Changes to a minibinder against a Mycobacteriales protein

The target is the pyridoxamine 5'-phosphate oxidase putative domain-containing protein from Mycobacteriales.

Target sequence: MSVVVAAEDLARTLAGYDIAYLITVGGDARPHAVQVRPRLEADRIVLASAGSRTRRNAAERGTVTLLWPPAAAAGYTLLVDGTATVTDGGIEIAITHAVLHRAADQPVIPTGDDCGSDCRPVSSATGRDR

Starting minibinder sequence: HRLYSQREFFQYATAFMVAASLQDFRERGGMTFAEVRDQILPFLHRAAERAERDGLERFTERQMRRIFRDVARELGLSGDLDRILDLVFNHDS

Backbone model:
Amino acid sequence: MSVVVAAEDLARTLAGYDIAYLITVGGDARPHAVQVRPRLEADRIVLASAGSRTRRNAAERGTVTLLWPPAAAAGYTLLVDGTATVTDGGIEIAITHAVLHRAADQPVIPTGDDCGSDCRPVSSATGRDR
Amino acid sequence: HRLYSQREFFQYATAFMVAASLQDFRERGGMTFAEVRDQILPFLHRAAERAERDGLERFTERQMRRIFRDVARELGLSGDLDRILDLVFNHDS
């Protein structure tokens, strides 16, 4: 289940979160992730410092994601996508999308594209998630 | 003897899944940013399901290693998961 977080709600949403992981992918297509404590300033996220690999990746390919894990089993993962700009020692992220995400508990209601759980005995499980 | 909170459980789960995705990337020869993200989210969801099913609010390292390994296998990740678990849990020593 995903709930879009509007820009005006992000500060309130972030109050329940602490440590995040910044995911970057540089020109060599190698992902890198680091633990960070980001700060929201108005409409952007600020990392006052970042390691050289993180800054290099962000400079080569600006699309980044921040992921805050849930604090409890019933909690939501907070994901913020953005465009990074390298600063003196750090990174600023212009936010492009923010969502709260949690797995749906159980019911899957079939939609037009697939048959949901009722059709899955030979469905995409063998073809997709290996 | 150390007990981990649910918050620490998910921090370690994320660290493990990031490391496992990097190993899988090397074996496949490349991954996009979206593919890395798409591996982490299902992992966290399944790990949360197991914690919730068992009513666990605190975890031993043994419990966490078992959950992370089992969920990774359910998602089809291969490679040396035990080595990755060692790196994740020994980074503070």
């Amino acid at each position: 289940m995903s709930v879009v977080v509007a820009a005006e709600d992000l500060a309130r949403t972030l109050a329940g979160y602490d440590i995040a992981y910044l995911i970057t992918v540089g020109g060599d297509a190698r992902p890198h992730a680091v633990q960070v404590r980001p700060r929201l300033e108005a409409d952007r996220i600020v990392l006052a410092s970042a390691g050289s690999r993180t800054r290099r990746n962000a400079a080569e390919r600006g699309t980044v994601t921040l992921l805050w894990p849930p604090a409890a089993a019933a909690g939501y993962t907070l994901l913020v996508d953005g465009t990074a700009t390298v600063t003196d020692g750090g990174i600023e992220i212009a936010i492009t999308h923010a969502v709260l995400h949690r797995a749906a508990d159980q019911p899957v209601i079939p939609t037009g594209d697939d048959c949901g759980s009722d059709c899955r005995p030979v469905s995409s499980a063998t073809g997709r998630d290996r | 003897h150390r007990l981990y909170s649910q918050r620490e459980f998910f921090q370690y789960a994320t660290a493990f899944m990031v490391a496992a995705s990097l190993q899988d990337f090397r074996e496949r020869g490349g991954m996009t940013f979206a593919e890395v993200r798409d591996q982490i989210l299902p992992f966290l969801h399944r790990a949360a399901e197991r914690a919730e099913r068992d009513g666990l609010e605190r975890f031993t390292e043994r419990q966490m290693r078992r959950i992370f390994r089992d969920v990774a296998r359910e998602l089809g990740l291969s490679g040396d998961l035990d080595r990755i678990l060692d790196l994740v849990f020994n980074h503070d020593s």

All structures here are computed models of the binder with its target, and all binding outcomes are predictions drawn from them, not measurements.

1. Problem: Each variant is compared with the parent sequence, meaning the best design so far, initially the starting one. What does T14S do in the binder's first helix? Solution: It is predicted to be harmful, so Thr14 stays. Serine keeps threonine's hydroxyl but lacks its methyl group. Neither design is placed reliably on the target, so no particular lost contact can be blamed.

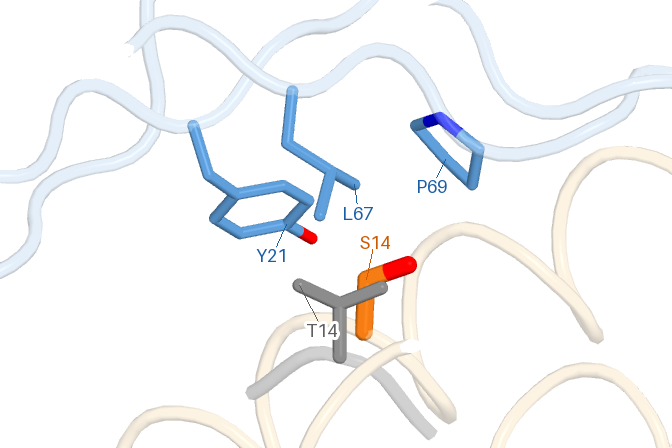
T14S, with the old side chain in gray, the new one in orange and target residues Tyr21, Leu67 and Pro69 in blue. The close-ups each come from a single predicted structure, whose polar contacts are dashed; a bond that most other predictions lack is treated as absent in the text.

2. Problem: How does T14I fare at the same position? Solution: The modelled interaction gets weaker, and the change is dropped. Isoleucine is branched like threonine, but larger and wholly nonpolar. The binding arrangement is uncertain with either residue, leaving the cause open.

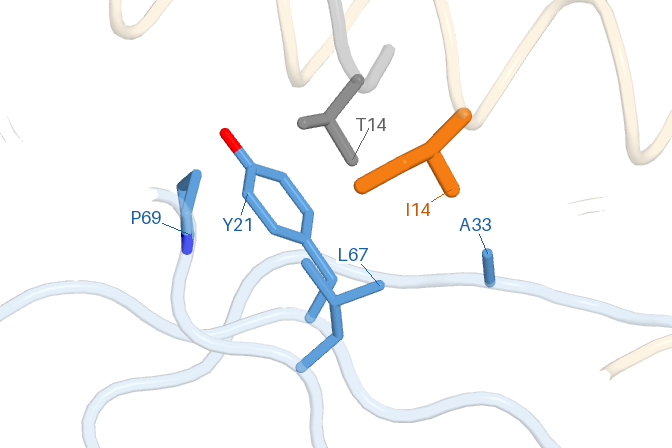
T14I with target residues Tyr21, Ala33, Leu67 and Pro69.

3. Problem: What happens when T14Y puts an aromatic ring there? Solution: The modelled interface deteriorates. Tyrosine offers a hydroxyl, but on a much longer, bulkier side chain. There are again no dependable contacts to interpret, though threonine, which is retained, now compares well with both smaller and larger residues.

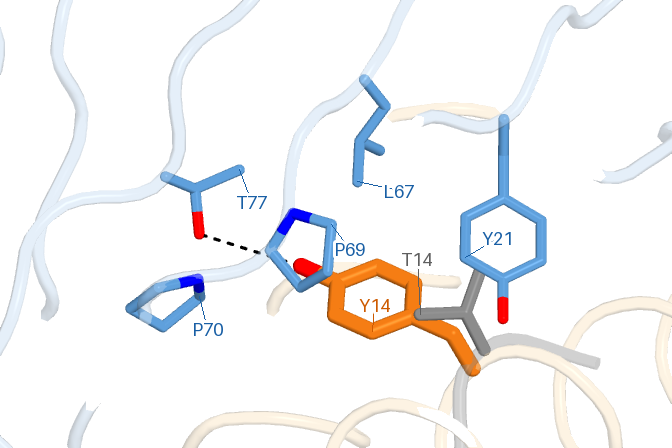
T14Y with target residues Tyr21, Leu67, Pro69, Pro70 and Thr77.

4. Problem: What is the effect of F10T, a turn earlier in the first helix? Solution: This change is predicted to be harmful and is not kept. A large hydrophobic ring gives way to a small polar side chain less suited to helices. Either difference could matter, but the binder's placement is too uncertain to tell.

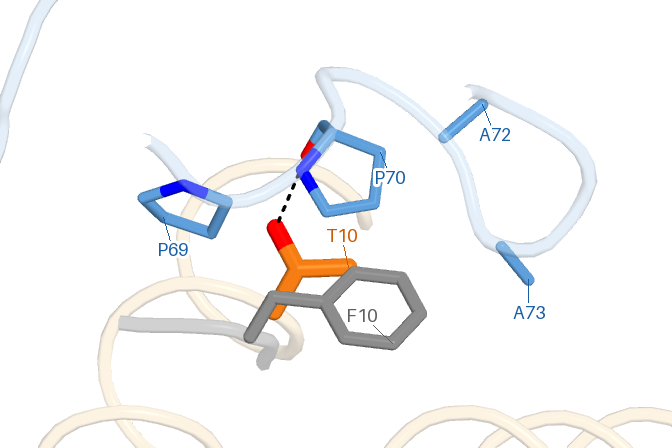
F10T beside target residues Pro69, Pro70, Ala72 and Ala73.

5. Problem: How does R7W, early in the same helix, compare with the parent sequence? Solution: It is predicted to be harmless but brings no gain, so Arg7 remains. Trading a flexible, positively charged side chain for a broad aromatic one leaves the binder without a well-defined position on the target.

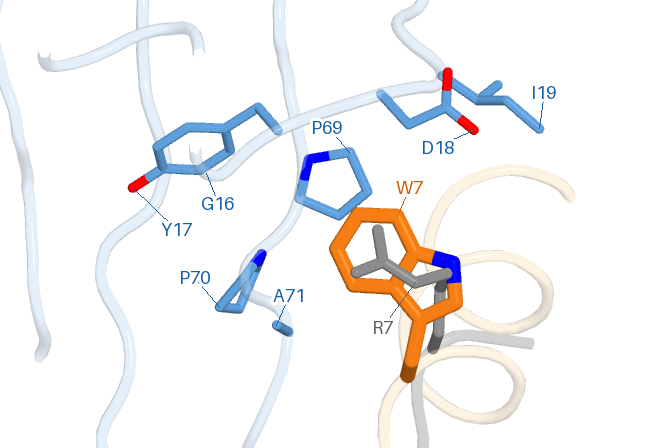
R7W with nearby target residues, including Tyr17, Asp18, Pro70 and Ala71.

6. Problem: What does tryptophan do one turn along, in Q11W? Solution: The modelled interaction is about as strong as before, and Gln11 stays. Tryptophan offers more nonpolar surface than glutamine, yet neither version yields a trustworthy picture of the complex.

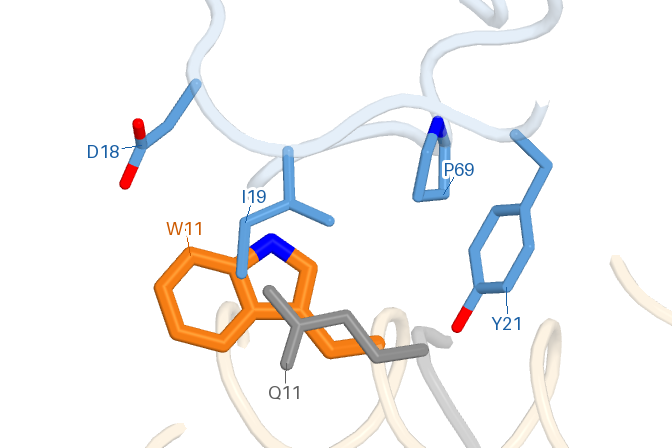
Q11W with target residues Asp18, Ile19, Tyr21 and Pro69.

7. Problem: What follows when F10W exchanges one aromatic residue for another? Solution: The modelled interface deteriorates, so Phe10 is retained. Since threonine also does worse, phenylalanine's size and shape may suit this position, although no reliable contacts are available to confirm that.

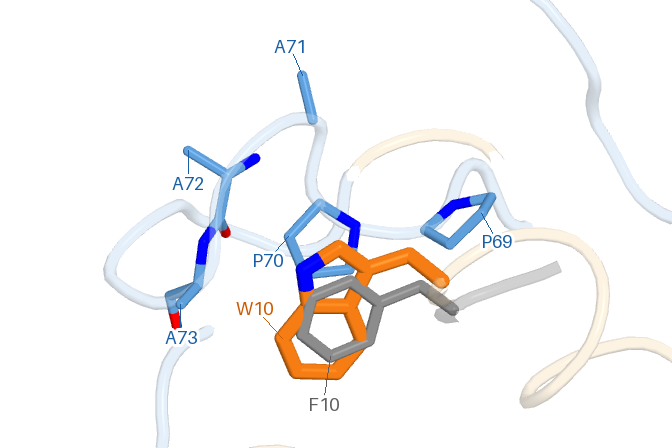
F10W beside the target stretch from Pro69 to Ala73.

8. Problem: What does A51V do in the binder's second helix? Solution: The modelled interface improves greatly, and this variant becomes the parent sequence. The binder, previously without a dependable placement, now sits with Val51 against Ala73 in a target loop. Valine's two extra carbons plausibly let it reach that small hydrophobic side chain and help settle the complex.

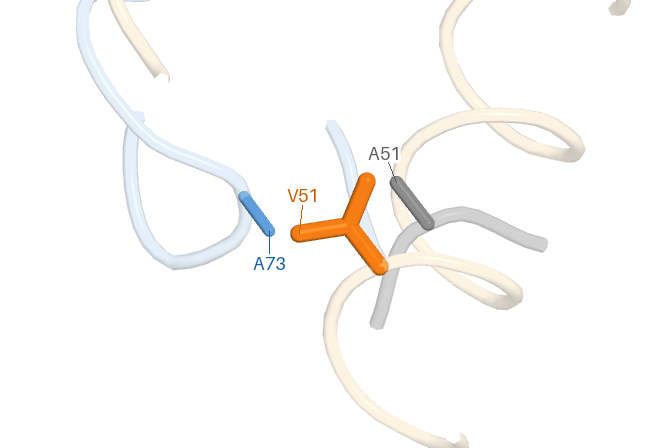
A51V with target residue Ala73.

9. Problem: How does a further increase in size, V51F, turn out? Solution: The modelled interaction gets much weaker, and Val51 stays. Both residues touch target Ala73, so the contact partner alone does not explain the loss. With alanine and phenylalanine both far behind valine, the position seems to call for a nonpolar side chain of intermediate size.

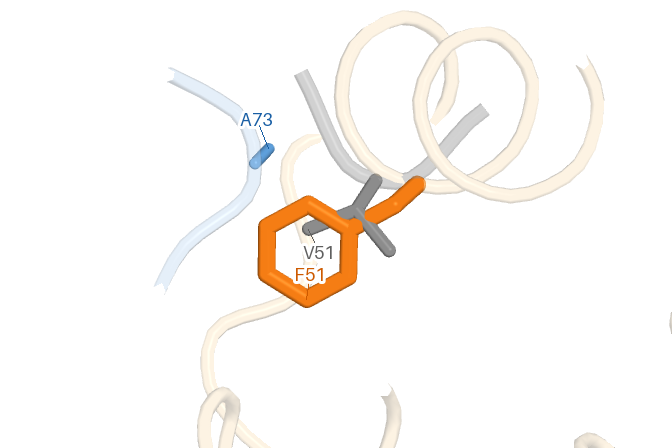
V51F with target residue Ala73.

10. Problem: With Val51 in place, what does T14I do in the first helix? Solution: It is predicted to be very harmful and is discarded. Binder Thr14 rests against target Tyr21 and Pro69, while isoleucine touches both and also reaches target Leu67. An added hydrophobic contact is therefore no guarantee of a gain. Taken with the serine and tyrosine variants, this suggests a site that closely fits threonine's size and shape.

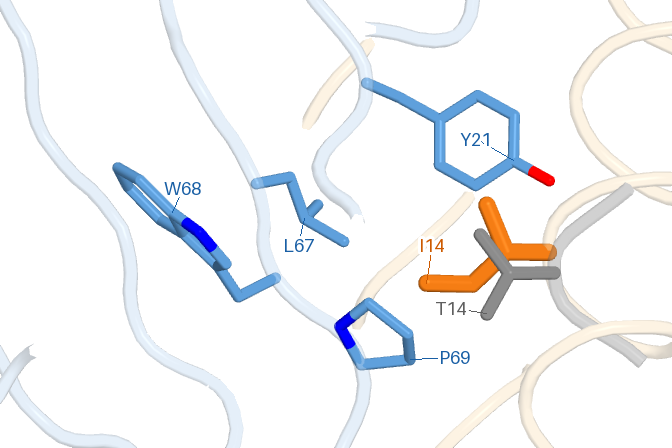
T14I with target residues Tyr21, Leu67, Trp68 and Pro69.

11. Problem: What happens when F33A removes a ring near the start of the second helix? Solution: The modelled interaction gets stronger, and Ala33 joins Val51 in the parent sequence. Phe33 lies against target Ile23, Thr24, Val25, Thr63 and Val64, whereas alanine keeps only the strand residues Ile23 and Val64. The ring may crowd this surface, and a methyl group may let the helix sit more comfortably. Alanine's preference for helices could also contribute.

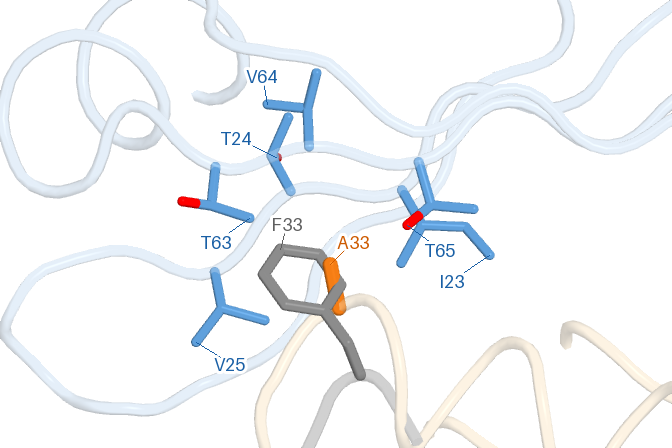
F33A with target residues Ile23 to Val25 and Thr63 to Thr65.

12. Problem: How does D54L, late in the second helix, affect the design? Solution: The modelled interface is essentially unchanged, so Asp54 remains. Neither aspartate nor leucine makes a lasting contact with the target, which probably explains why replacing a charge with a hydrophobic group matters so little.

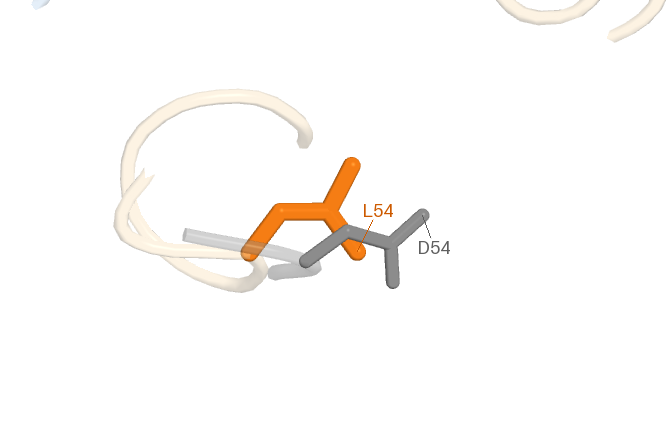
D54L, with no target residue near enough to be drawn.

13. Problem: What is the result of L41F in the middle of that helix? Solution: The modelled interface deteriorates sharply, and Leu41 is kept. Leucine and phenylalanine both meet Thr77, Leu79 and His101 on the target's strands, so no lost partner accounts for the result. One possibility is that a flat, rigid ring fits this patch less well than leucine's smaller, branched tip.

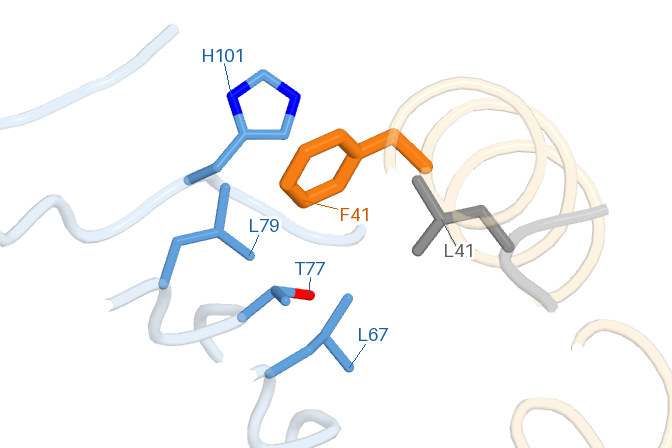
L41F with target residues Leu67, Thr77, Leu79 and His101.

14. Problem: What does E52L do next to binder Val51? Solution: It is predicted to be harmless, with no clear benefit, and Glu52 stays. Both side chains lean on target Ala73, suggesting that this contact does not need the charge. Elsewhere, binder His45 gains a contact with target Arg102, while binder Met31 loses its backbone hydrogen bond to target Ala29. These shifts may offset each other.

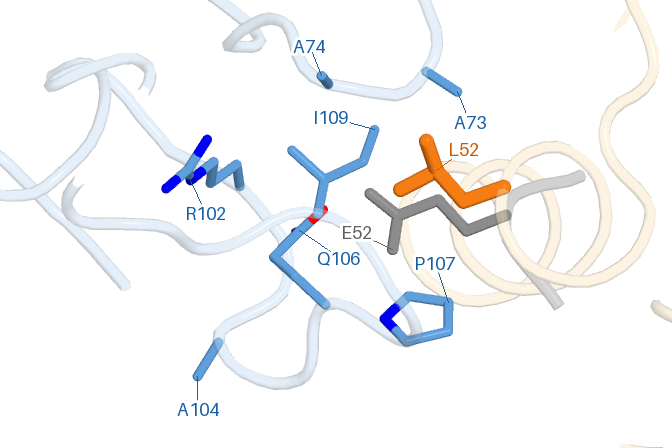
E52L with nearby target residues, including Ala73, Ala74, Arg102 and Ala104.

15. Problem: How does P42L, which replaces a proline within the second helix, fare? Solution: The modelled interaction holds about level, and the change is not carried forward. Pro42 only grazes target Pro107, and leucine finds no consistent partner. Neighboring binder Leu41 also loses touch with target Leu79. Removing a proline often steadies a helix, but no net benefit appears here.

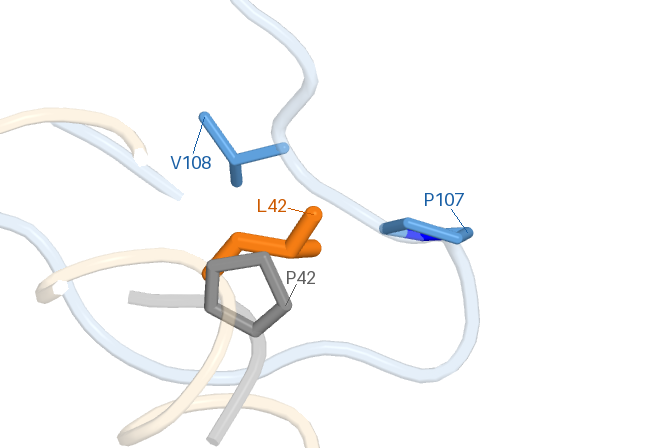
P42L with target residues Pro107 and Val108.

16. Problem: What comes of M31G, in the loop between the binder's first two helices? Solution: The change is predicted to be helpful and enters the parent sequence. Methionine and glycine both form a backbone-to-backbone hydrogen bond with target Ala29, which requires no side chain. The new contacts arise in the first helix, where binder Leu22 meets target His32 and Ala33, and binder Arg26 meets target Arg30. Glycine's backbone freedom may let the loop turn in a way that seats this helix better.

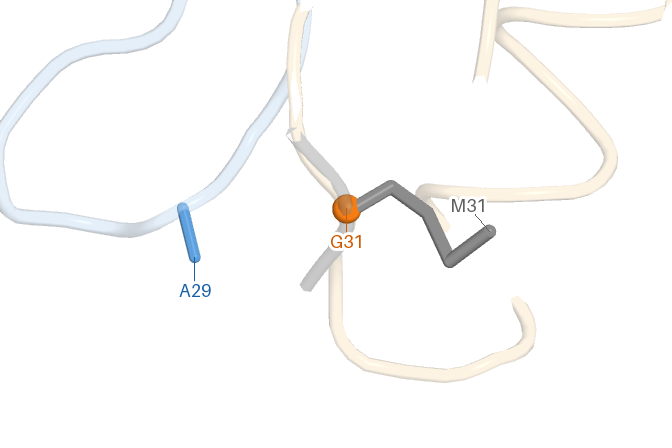
M31G with target residue Ala29.

The best design overall carries A51V, F33A and M31G. Its modelled interaction is far stronger than that of the starting design, and its interface is predicted with confidence.

Final sequence: HRLYSQREFFQYATAFMVAASLQDFRERGGGTAAEVRDQILPFLHRAAERVERDGLERFTERQMRRIFRDVARELGLSGDLDRILDLVFNHDS

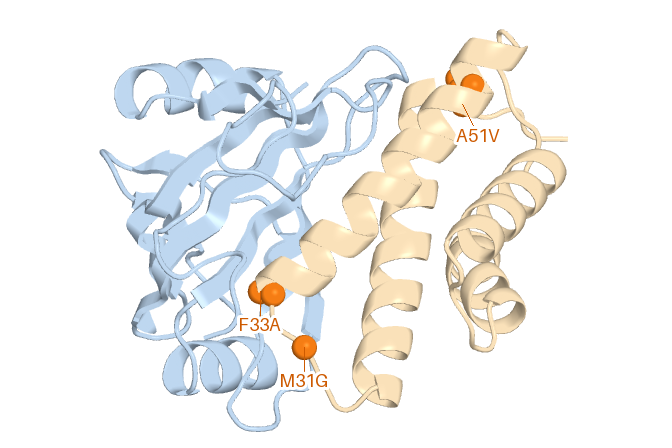
The final complex, with the target in pale blue, the binder in pale orange and the side chains that differ from the start as orange spheres.

The predictions favor a binder that lays two helices across largely nonpolar target strands and the loops around them. In the first helix, binder Gln6, Arg7 and Phe10 engage the target loop from Pro70 to Ala73, and binder Thr14 and Val18 cover target Tyr21. Binder Leu22, Phe25 and Arg26 gather around target Pro31, although Arg26 also lies near the like charge of target Arg30. Threonine is favored over serine, isoleucine and tyrosine at position 14. Phenylalanine is favored over threonine and tryptophan at position 10, though that comparison comes only from uncertain complexes.

In the binder's connecting loop and second helix, the predictions favor modest side chains: glycine at 31, alanine at 33 against target Ile23 and Val64, leucine at 41 against target Thr77 and Leu79, and valine at 51 against target Ala73. Binder Val36, Ile40 and Ala48 add nonpolar contacts, Arg37 forms a salt bridge with target Asp81, and binder His45 hydrogen-bonds to the backbone of target Ala103 and Asp105, but no variant tests these five positions.

The main thing to avoid, according to the predictions, is excess bulk at the interface, particularly phenylalanine at binder positions 33, 41 and 51 and isoleucine at 14. Leucine at 42, 52 or 54 brings no predicted gain. For this target, a side chain's fit appears to matter more than how many residues it touches.